Minibinder against a winged helix-turn-helix domain: the substitutions, step by step

Target, a winged helix-turn-helix domain-containing protein from Bacteroidales (possibly one domain of it): MVTFDGITQNLSARQTDILVLLAQSIGQLVPRDEILDTVWGNSSYANSMSLNVQITYLRHILALDTTVKIISIKKKGYILQITS
Starting binder, 66 residues: SPLSREERRLAMAEFFPSLADQIFRRAVRRARRAAGRSERLARRILRRGEKDFRVLRDAGEIIASQ

Structure prediction before any mutation:
């Protein structure tokens, strides 16, 4: 058995909030500006760039198991998908 | 040493519950700090923590059911 306790302790509040928001709507598109507004309070260019960085990090964490992935819908948003 | 496919799946199924536990423990600490100033704020913090905890636990259960 492998624990993720050290990894979960290293997630920022923003990374966690993003993951929670996506996990509320598994399999459904969460619009990019909804994520920016919910997590950052606005959709500035700097926050948009930060979102890209945070998604990349979350993808690396989730890459352990190909049944869990974040799908990008270009210019629209993201989907947390869990498939068999 | 690299993990087997089964070990990777089990680790991922454990990731969401572990994160959920961390979020809830953090929410309890924040609520305790807020309670001295506002019981309403403390309850609001705990309610959000419980909601977020459940969301992540449910995600982990879906993965574990694969």
């Amino acid at each position: 058995m492998v624990t993720f306790d050290g990894i979960t302790q290293n997630l920022s509040a923003r990374q966690t909030d993003i993951l929670v928001l996506l996990a509320q709507s598994i399999g459904q598109l969460v619009p990019r500006d909804e994520i920016l507004d919910t997590v950052w309070g606005n959709s500035s260019y700097a926050n948009s760039m930060s979102l890209n960085v945070q998604i990349t990090y979350l993808r690396h964490i989730l890459a352990l198991d190909t049944t869990v992935k974040i799908i990008s819908i270009k210019k629209k948003g993201y989907i947390l998908q869990i498939t068999s | 040493s690299p993990l087997s496919r089964e070990e990777r799946r089990l680790a991922m199924a454990e990731f969401f519950p572990s994160l959920a536990d961390q979020i809830f423990r953090r929410a309890v600490r924040r609520a305790r700090r807020a309670a001295g100033r506002s019981e309403r704020l403390a309850r609001r913090i705990l309610r959000r923590g419980e909601k977020d905890f459940r969301v992540l636990r449910d995600a982990g259960e879906i993965i574990a059911s694969q």

The site on the target is mostly greasy with a polar rim. Its helices contribute Ala13, Thr16, Asp17, Leu19, Val20, Ala23, Ile61, Leu62 and Leu64. Strand residues Val68 and Ile82 add more hydrophobic surface, and loops bring in Leu11, Ile26, Asp65, Thr67, Thr83 and Ser84.

The binder meets it with two helices. On helix 1, Arg8, Met12, Phe15, Phe16 and Leu19 face the target. On helix 2, Arg48, Asp52, Val55, Leu56, Ile62 and Ile63 do, followed by Gln66 at the chain end.

All structures and binding outcomes here are computed, so read them as a model's expectations and not as laboratory results. Each step is compared with the incumbent, the best design so far, which at first is the starting binder.

Step 1. The substitution is I62L, near the end of the binder's helix 2. The predicted grip of the I62L variant on the target tightens, plainly. Ile62 packs against the target's Ile82; Leu62 reaches both Ile26 and Ile82, and the binder's Gln66 also picks up Thr67 and Thr83. Leucine is no greasier than isoleucine, so the likely benefit is a shape that covers more of this hydrophobic patch. I62L is carried forward.

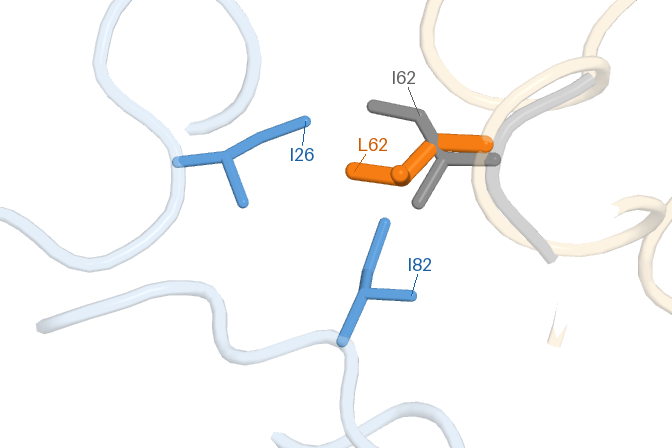
Close-up of I62L, with the old side chain in gray, the new one in orange and the target's Ile26 and Ile82 in blue. Only one of the repeated predictions is pictured each time, with dashes for its possible hydrogen bonds; the discussion ignores those that don't recur across predictions.

Step 2. Next is D52Q, in the middle of helix 2. Following D52Q, this binder is predicted to bind the target far more weakly. That is awkward to explain: Asp52 sits near the target's Asp17, a like charge, while packing on Val20. Gln52 keeps the Val20 contact and removes the charge clash, yet the design suffers. The contacts don't account for it. The incumbent stays.

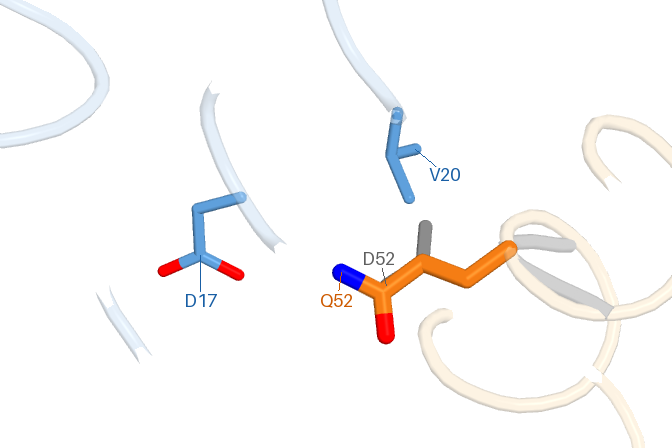
Close-up of D52Q beside the target's Asp17 and Val20.

Step 3. A11L enlarges a small side chain on helix 1. Per the model, A11L probably leaves recognition of the target intact, with no real change either way. Ala11 packs on the target's Phe4; Leu11 keeps that and adds Leu64. The extra hydrophobic contact seems to bring no net benefit, and the contacts don't show what offsets it. The incumbent stays.

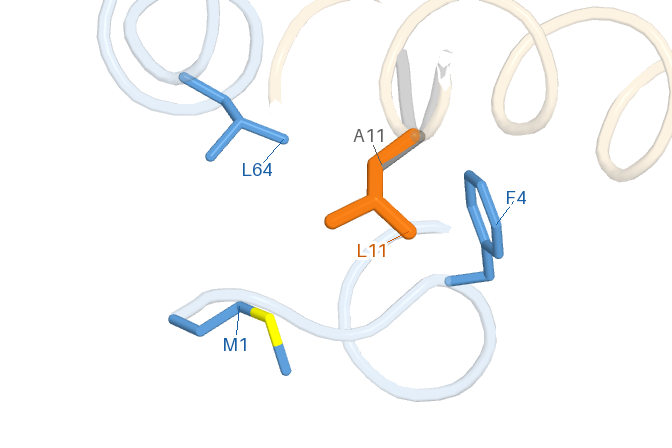
Close-up of A11L with the target's Met1, Phe4 and Leu64.

Step 4. D52K returns to position 52, this time reversing the charge. The grip of the D52K variant on the target is predicted neither to tighten nor to loosen. Lys52 forms a salt bridge with the target's Asp17, where Asp52 had only a like charge nearby, and the packing on Val20 persists. On paper that is an improvement, so a surface salt bridge here probably adds little net binding. The incumbent keeps Asp52.

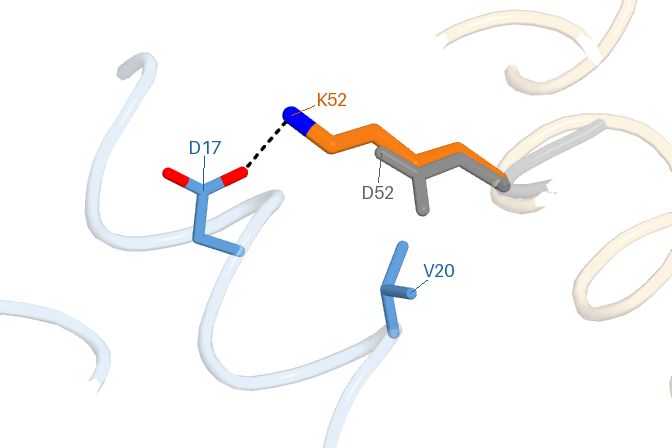
Close-up of D52K with the target's Asp17 and Val20.

Step 5. Two substitutions come together: Q22F on helix 1 and L62I, which undoes step 1. Following Q22F and L62I, this binder is expected to bind the target far more weakly. Gln22 has no steady contact, and Phe22 only grazes Met1 and Val2 of the target. Ile62 keeps Ile82 but gives up Ile26, and Gln66 loses Thr83. The loss at 62 fits step 1; a largely exposed aromatic at 22 may add to the damage, though the pair isn't separated. Neither is kept.

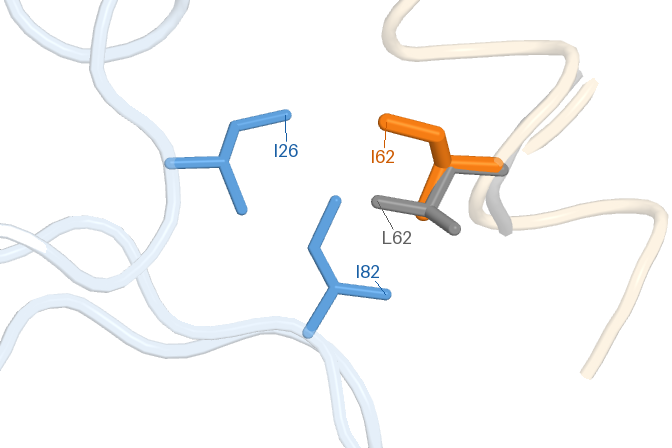
Close-up of L62I with the target's Ile26 and Ile82.

Step 6. The pair is I23A on helix 1 and E39R on helix 2. Per the model, I23A with E39R probably enhances recognition of the target, by a plain margin. Ile23 packs on the target's Thr16, whereas Ala23 makes only light contact with it. Position 39 has no steady target contact before or after. Meanwhile the binder's Arg26 gains packing on Ala13. Perhaps a bulky greasy side chain has little to offer beside a polar threonine, but the credit can't be divided between the two. Both are carried forward.

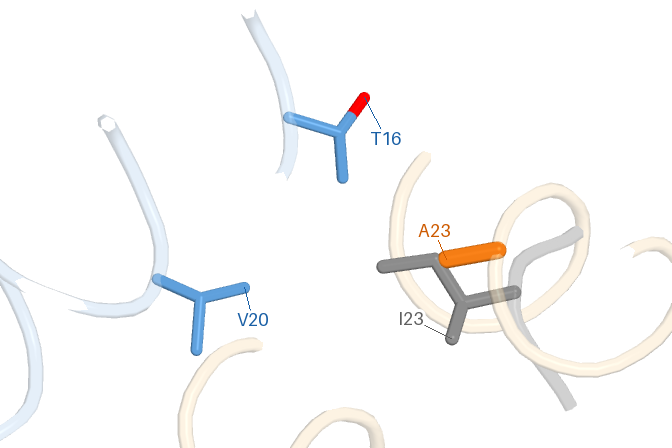
Close-up of I23A with the target's Thr16 and Val20.

Step 7. K51Q and D52L are neighbors on helix 2. The predicted grip of the K51Q and D52L variant on the target loosens badly. In the incumbent, Lys51 brushes Gln24 and Asp52 packs on Val20 near Asp17. For the variant, the model doesn't settle on a binding arrangement, so there are no new contacts to interpret. Both substitutions remove charge, and D52Q also fared badly, so an uncharged residue at 52 is a reasonable suspect. The incumbent stays.

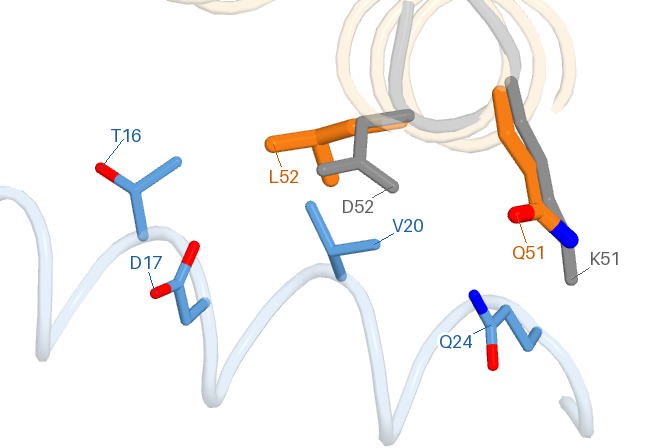
Close-up of K51Q and D52L, laid onto the earlier design's pose, with the target's Thr16, Asp17, Val20 and Gln24.

Step 8. F15Y and F16L alter two adjacent aromatics on helix 1. Following F15Y and F16L, this binder is predicted to bind the target far more weakly. Phe15 packs on the target's Val2, Leu11 and Ile61, and Phe16 on Leu19 and Leu62. No dependable placement emerges for the variant. Tyrosine brings a polar hydroxyl into a greasy area, which may hurt, but the two changes aren't tested apart. The incumbent keeps both phenylalanines.

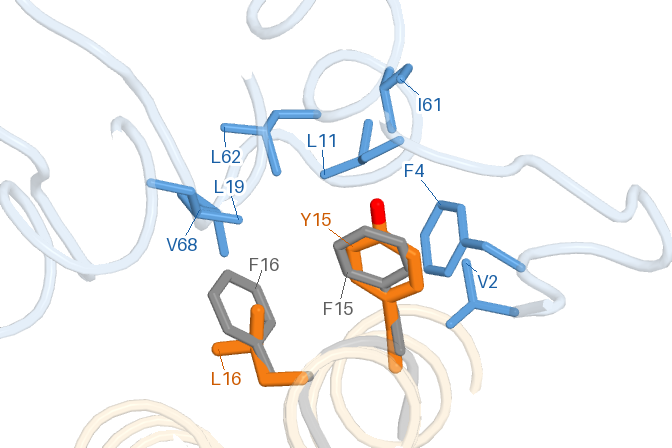
Close-up of F15Y and F16L with the target's Val2, Phe4, Leu11, Leu19, Ile61, Leu62 and Val68.

Step 9. R5Q and S18V both fall on helix 1. Per the model, R5Q with S18V probably leaves recognition of the target about as it was. Arg5 loses its hydrogen bond to the target's Thr66, and Gln5 finds no steady replacement. Val18 packs on Val2, which Ser18 only grazed. Elsewhere, Arg48 gains a salt bridge with Asp17 while Arg9 loses Asp65. A polar contact traded for a greasy one may simply balance out. The incumbent stays.

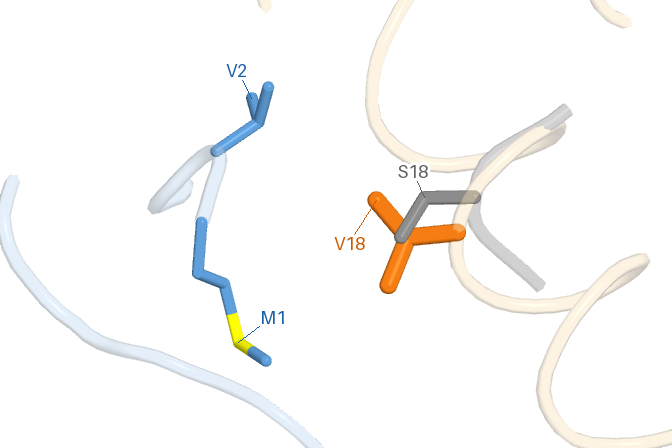
Close-up of S18V with the target's Met1 and Val2.

Step 10. R8Q stands alone, near the start of helix 1. The predicted grip of the R8Q variant on the target loosens by a large margin. Arg8 packs on the target's Leu64; Gln8 makes only slight contact with Leu64 and Asp65. Arg9 also loses Asp65, and Phe15 loses Leu11. Glutamine is shorter and uncharged, so it probably covers Leu64 less well and gives up a favorable charge near Asp65. The incumbent keeps Arg8.

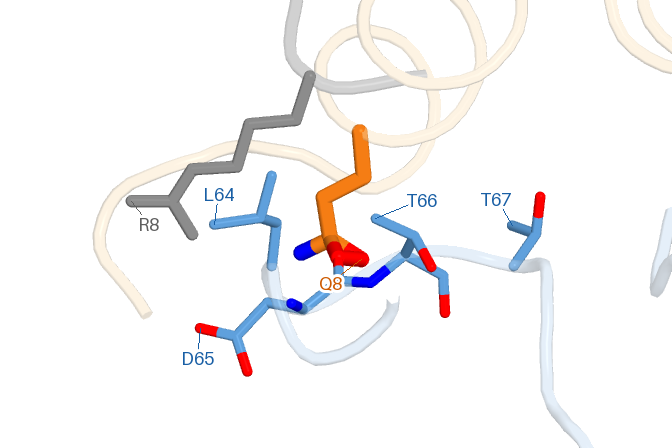
Close-up of R8Q with the target's Leu64, Asp65, Thr66 and Thr67.

Step 11. R8Q reappears, now with A11W. Following R8Q and A11W, this binder is expected to bind the target more weakly, though the drop is smaller than with R8Q alone. Gln8 again has only a light touch on Leu64 and Asp65. Trp11 packs on Phe4, Ile61 and Leu64, where Ala11 had Phe4 only. The large aromatic surface may recover part of what is lost at position 8, but not enough. The incumbent stays.

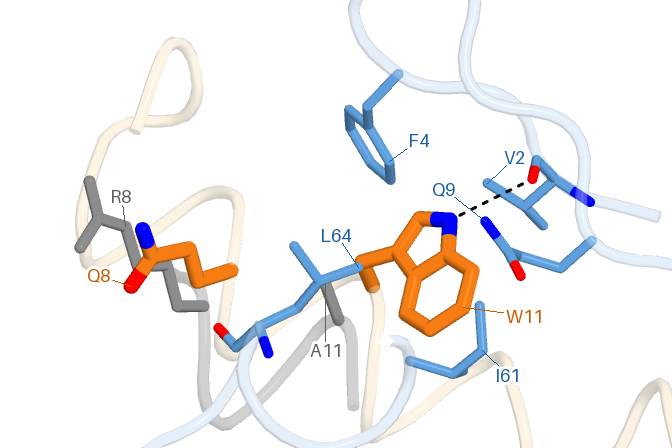
Close-up of R8Q and A11W with the target's Val2, Phe4, Gln9, Ile61 and Leu64.

Step 12. R8Q is combined with L56Y on helix 2. Per the model, R8Q with L56Y probably impairs recognition of the target severely. Leu56 packs on the target's Val20, but the variant has no trustworthy predicted placement, so what Tyr56 does is unknown. Since R8Q is enough by itself to cause a large loss, this step says little about tyrosine at 56. The incumbent stays.

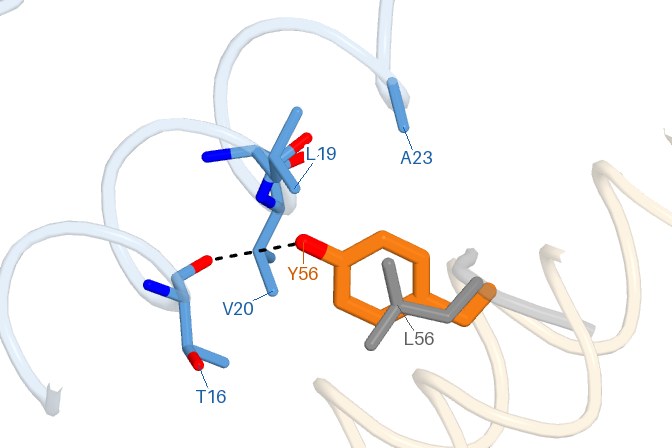
Close-up of L56Y with the target's Thr16, Leu19, Val20 and Ala23.

Step 13. R8M puts a greasy, uncharged side chain at position 8. The predicted grip of the R8M variant on the target loosens greatly. Met8 touches Leu64 and Asp65 only lightly, where Arg8 packs on Leu64, and a new salt bridge from Arg48 to Asp17 doesn't rescue it. Methionine is long and flexible, so the missing positive charge is the likelier problem, in line with R8Q. The incumbent keeps Arg8.

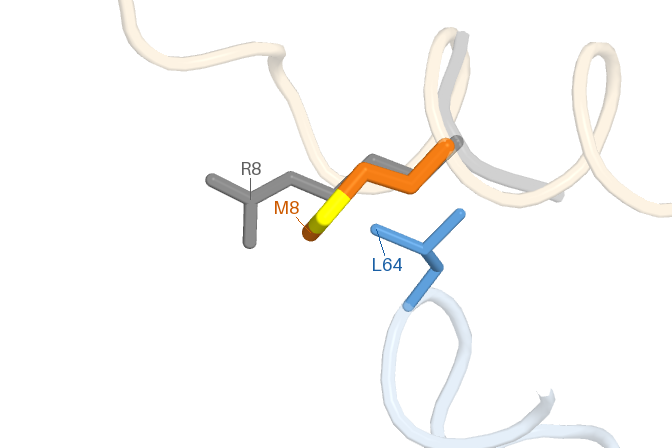
Close-up of R8M with the target's Leu64.

Step 14. Q22F returns, paired with R26K, both on helix 1. Following Q22F and R26K, this binder is predicted to bind the target far more weakly. Phe22 merely skims Thr8, much as Gln22 skimmed Met1. Arg26 packs on the target's Ala13, and Lys26 has no steady contact at all. The lost packing at 26 may matter, since lysine keeps the charge but not the contact; still, the two effects can't be told apart. The incumbent stays.

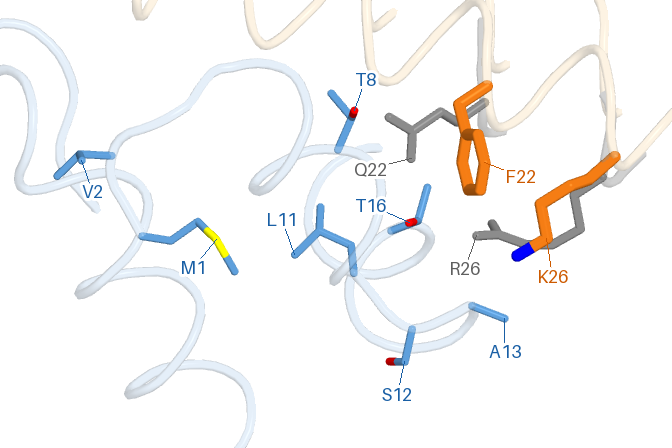
Close-up of Q22F and R26K with the target's Met1, Val2, Thr8, Leu11, Ser12, Ala13 and Thr16.

Step 15. P17A on helix 1 comes with R48K on helix 2. Per the model, P17A with R48K probably enhances recognition of the target, again plainly. Position 17 has no steady target contact before or after. Arg48 has none in the incumbent, while Lys48 forms a salt bridge with Asp17. Leu56 gains Leu19, and Arg9 loses Asp65. Opposite charges meeting at Asp17 may help, but P17A could contribute too. Both are carried forward.

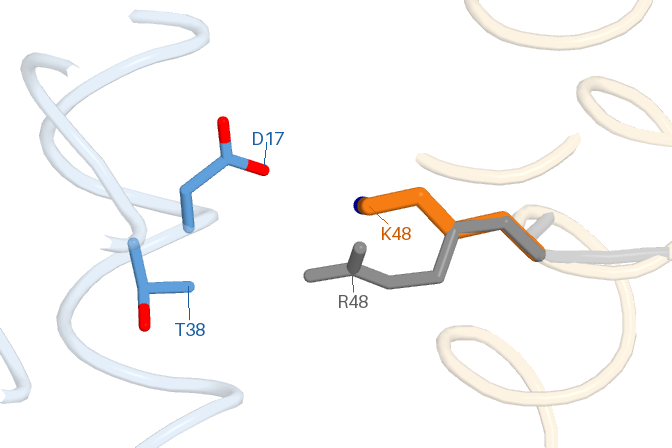
Close-up of R48K with the target's Asp17 and Thr38.

Step 16. V55I is a small enlargement on helix 2. The grip of the V55I variant on the target is predicted neither to tighten nor to loosen. Val55 packs on the target's Val20, Ala23 and Gln24, and Ile55 packs on the same three. With the same greasy character and the same neighbors, one extra carbon probably changes little. The incumbent keeps Val55.

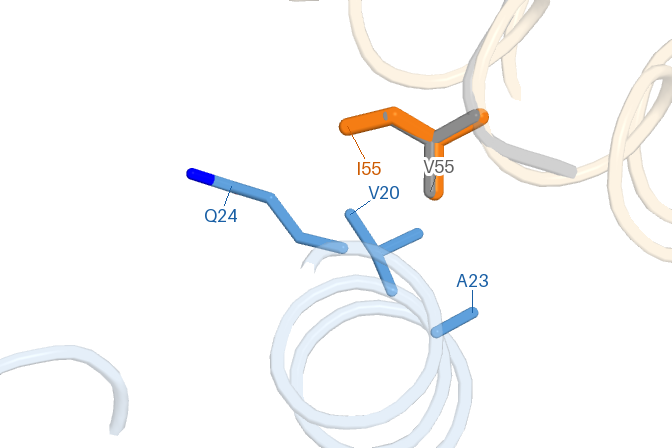
Close-up of V55I with the target's Val20, Ala23 and Gln24.

Step 17. F16M on helix 1 joins Q66M at the chain end. Following F16M and Q66M, this binder is expected to bind the target about as strongly as before. Met16 only lightly touches Leu19 and Leu62, where Phe16 packs on both. Met66 keeps Thr67, Ile82, Thr83 and Ser84 but drops the hydrogen bond to the backbone of Ser84. New hydrogen bonds from Gln22 and Arg26 to the target may compensate. The incumbent stays.

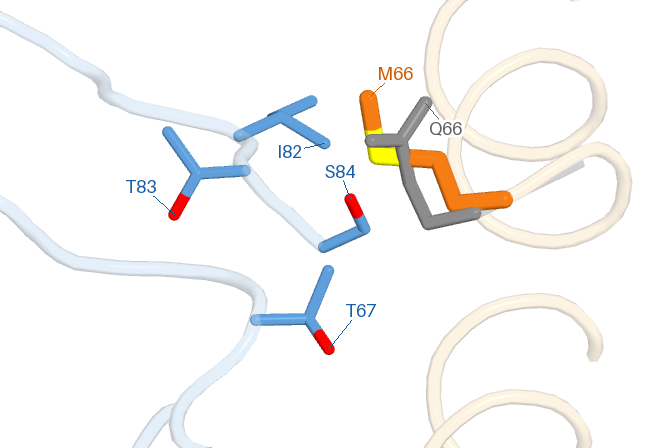
Close-up of Q66M with the target's Thr67, Ile82, Thr83 and Ser84.

Step 18. L56Q and L62D make two greasy positions on helix 2 polar. Per the model, L56Q with L62D probably impairs recognition of the target severely. Leu56 packs on Leu19 and Val20, and Leu62 on Ile26 and Ile82. The variant gets no reliable predicted placement. Polar and charged groups suit such hydrophobic neighbors poorly, which probably explains the loss, though not how it divides. The incumbent keeps both leucines.

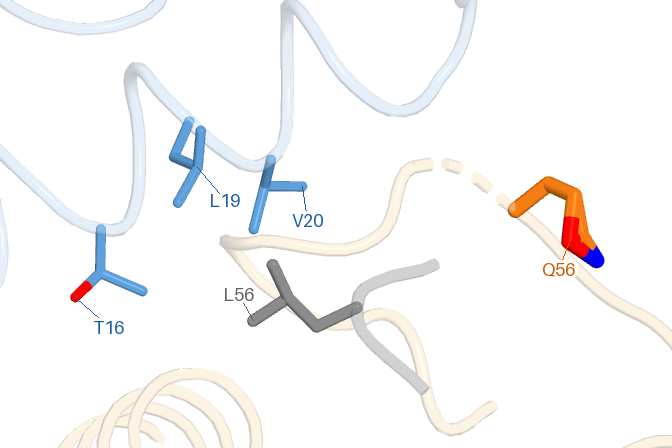
Close-up of L56Q, laid onto the earlier design's pose, with the target's Thr16, Leu19 and Val20.

Step 19. A11M on helix 1 is paired with I63R on helix 2. The predicted grip of the A11M and I63R variant on the target loosens by a large margin. Arg63 looks busy: a salt bridge with Asp65, a hydrogen bond to Thr67, and packing on Val68 and Ile82, which Ile63 already had. Met11 packs on Phe4. But Arg8 loses its hydrogen bond to the backbone of Leu64, and Phe16 loses Leu62. Placing a charge among greasy residues may cost more than the new contacts return. The incumbent stays.

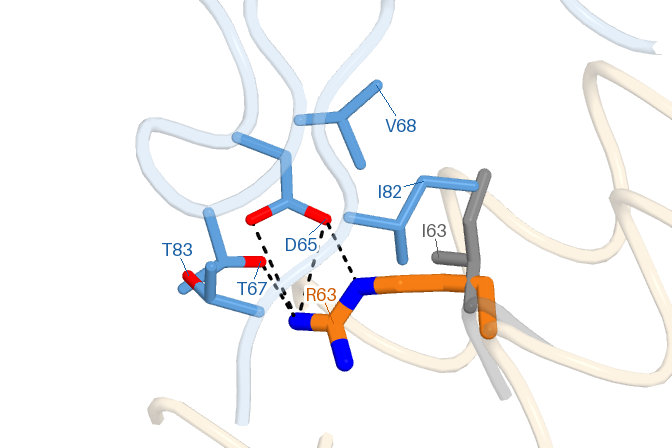
Close-up of I63R with the target's Asp65, Thr67, Val68, Ile82 and Thr83.

The overall best is therefore the design from step 15, carrying I62L, I23A, E39R, P17A and R48K. It is predicted to bind far better than the starting binder.

Final design: SPLSREERRLAMAEFFASLADQAFRRAVRRARRAAGRSRRLARRILRKGEKDFRVLRDAGELIASQ

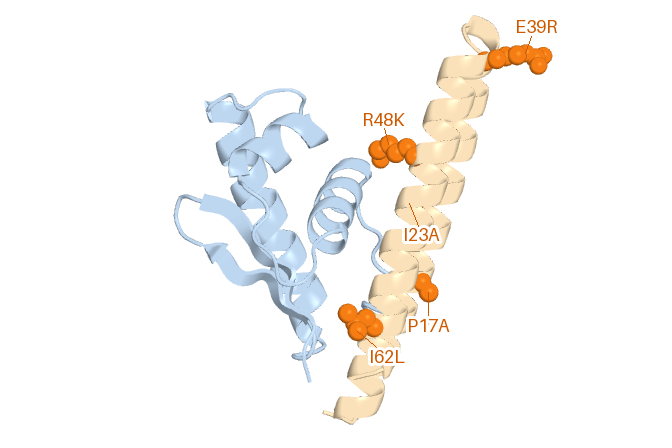
The whole final complex, target in pale blue and binder in pale orange, with the side chains that differ from the start shown as orange spheres.

What does this target want from a binder? The predictions favor a greasy core with well-placed charge around it. Leucine at 62 is the clearest hydrophobic lesson, since it beats isoleucine in a direct swap and covers Ile26 and Ile82. Leu56 and Ile63 also sit against hydrophobic residues, and the designs with polar or charged replacements there do badly, though always alongside another change. At 55, valine and isoleucine serve equally well. Phe15 and Phe16 fill the greasy surface on helix 1; changing both is costly, yet methionine at 16 is tolerated when paired with Q66M.

Arginine at 8 is the firmest charge requirement, as glutamine and methionine each fail there alone. Position 52 accepts aspartate or lysine but not glutamine, and leucine fails there alongside K51Q, so a charge of either sign seems preferable for reasons the contacts don't reveal. Lysine at 48 can pair with Asp17, and arginine at 26 looks worth keeping, but neither is proven in isolation.

Avoid phenylalanine at 22, which appears only in designs that do badly, and don't expect much from extra bulk at 11. Above all, don't count contacts and stop there: D52K and I63R both gain a salt bridge, and neither design is predicted to improve.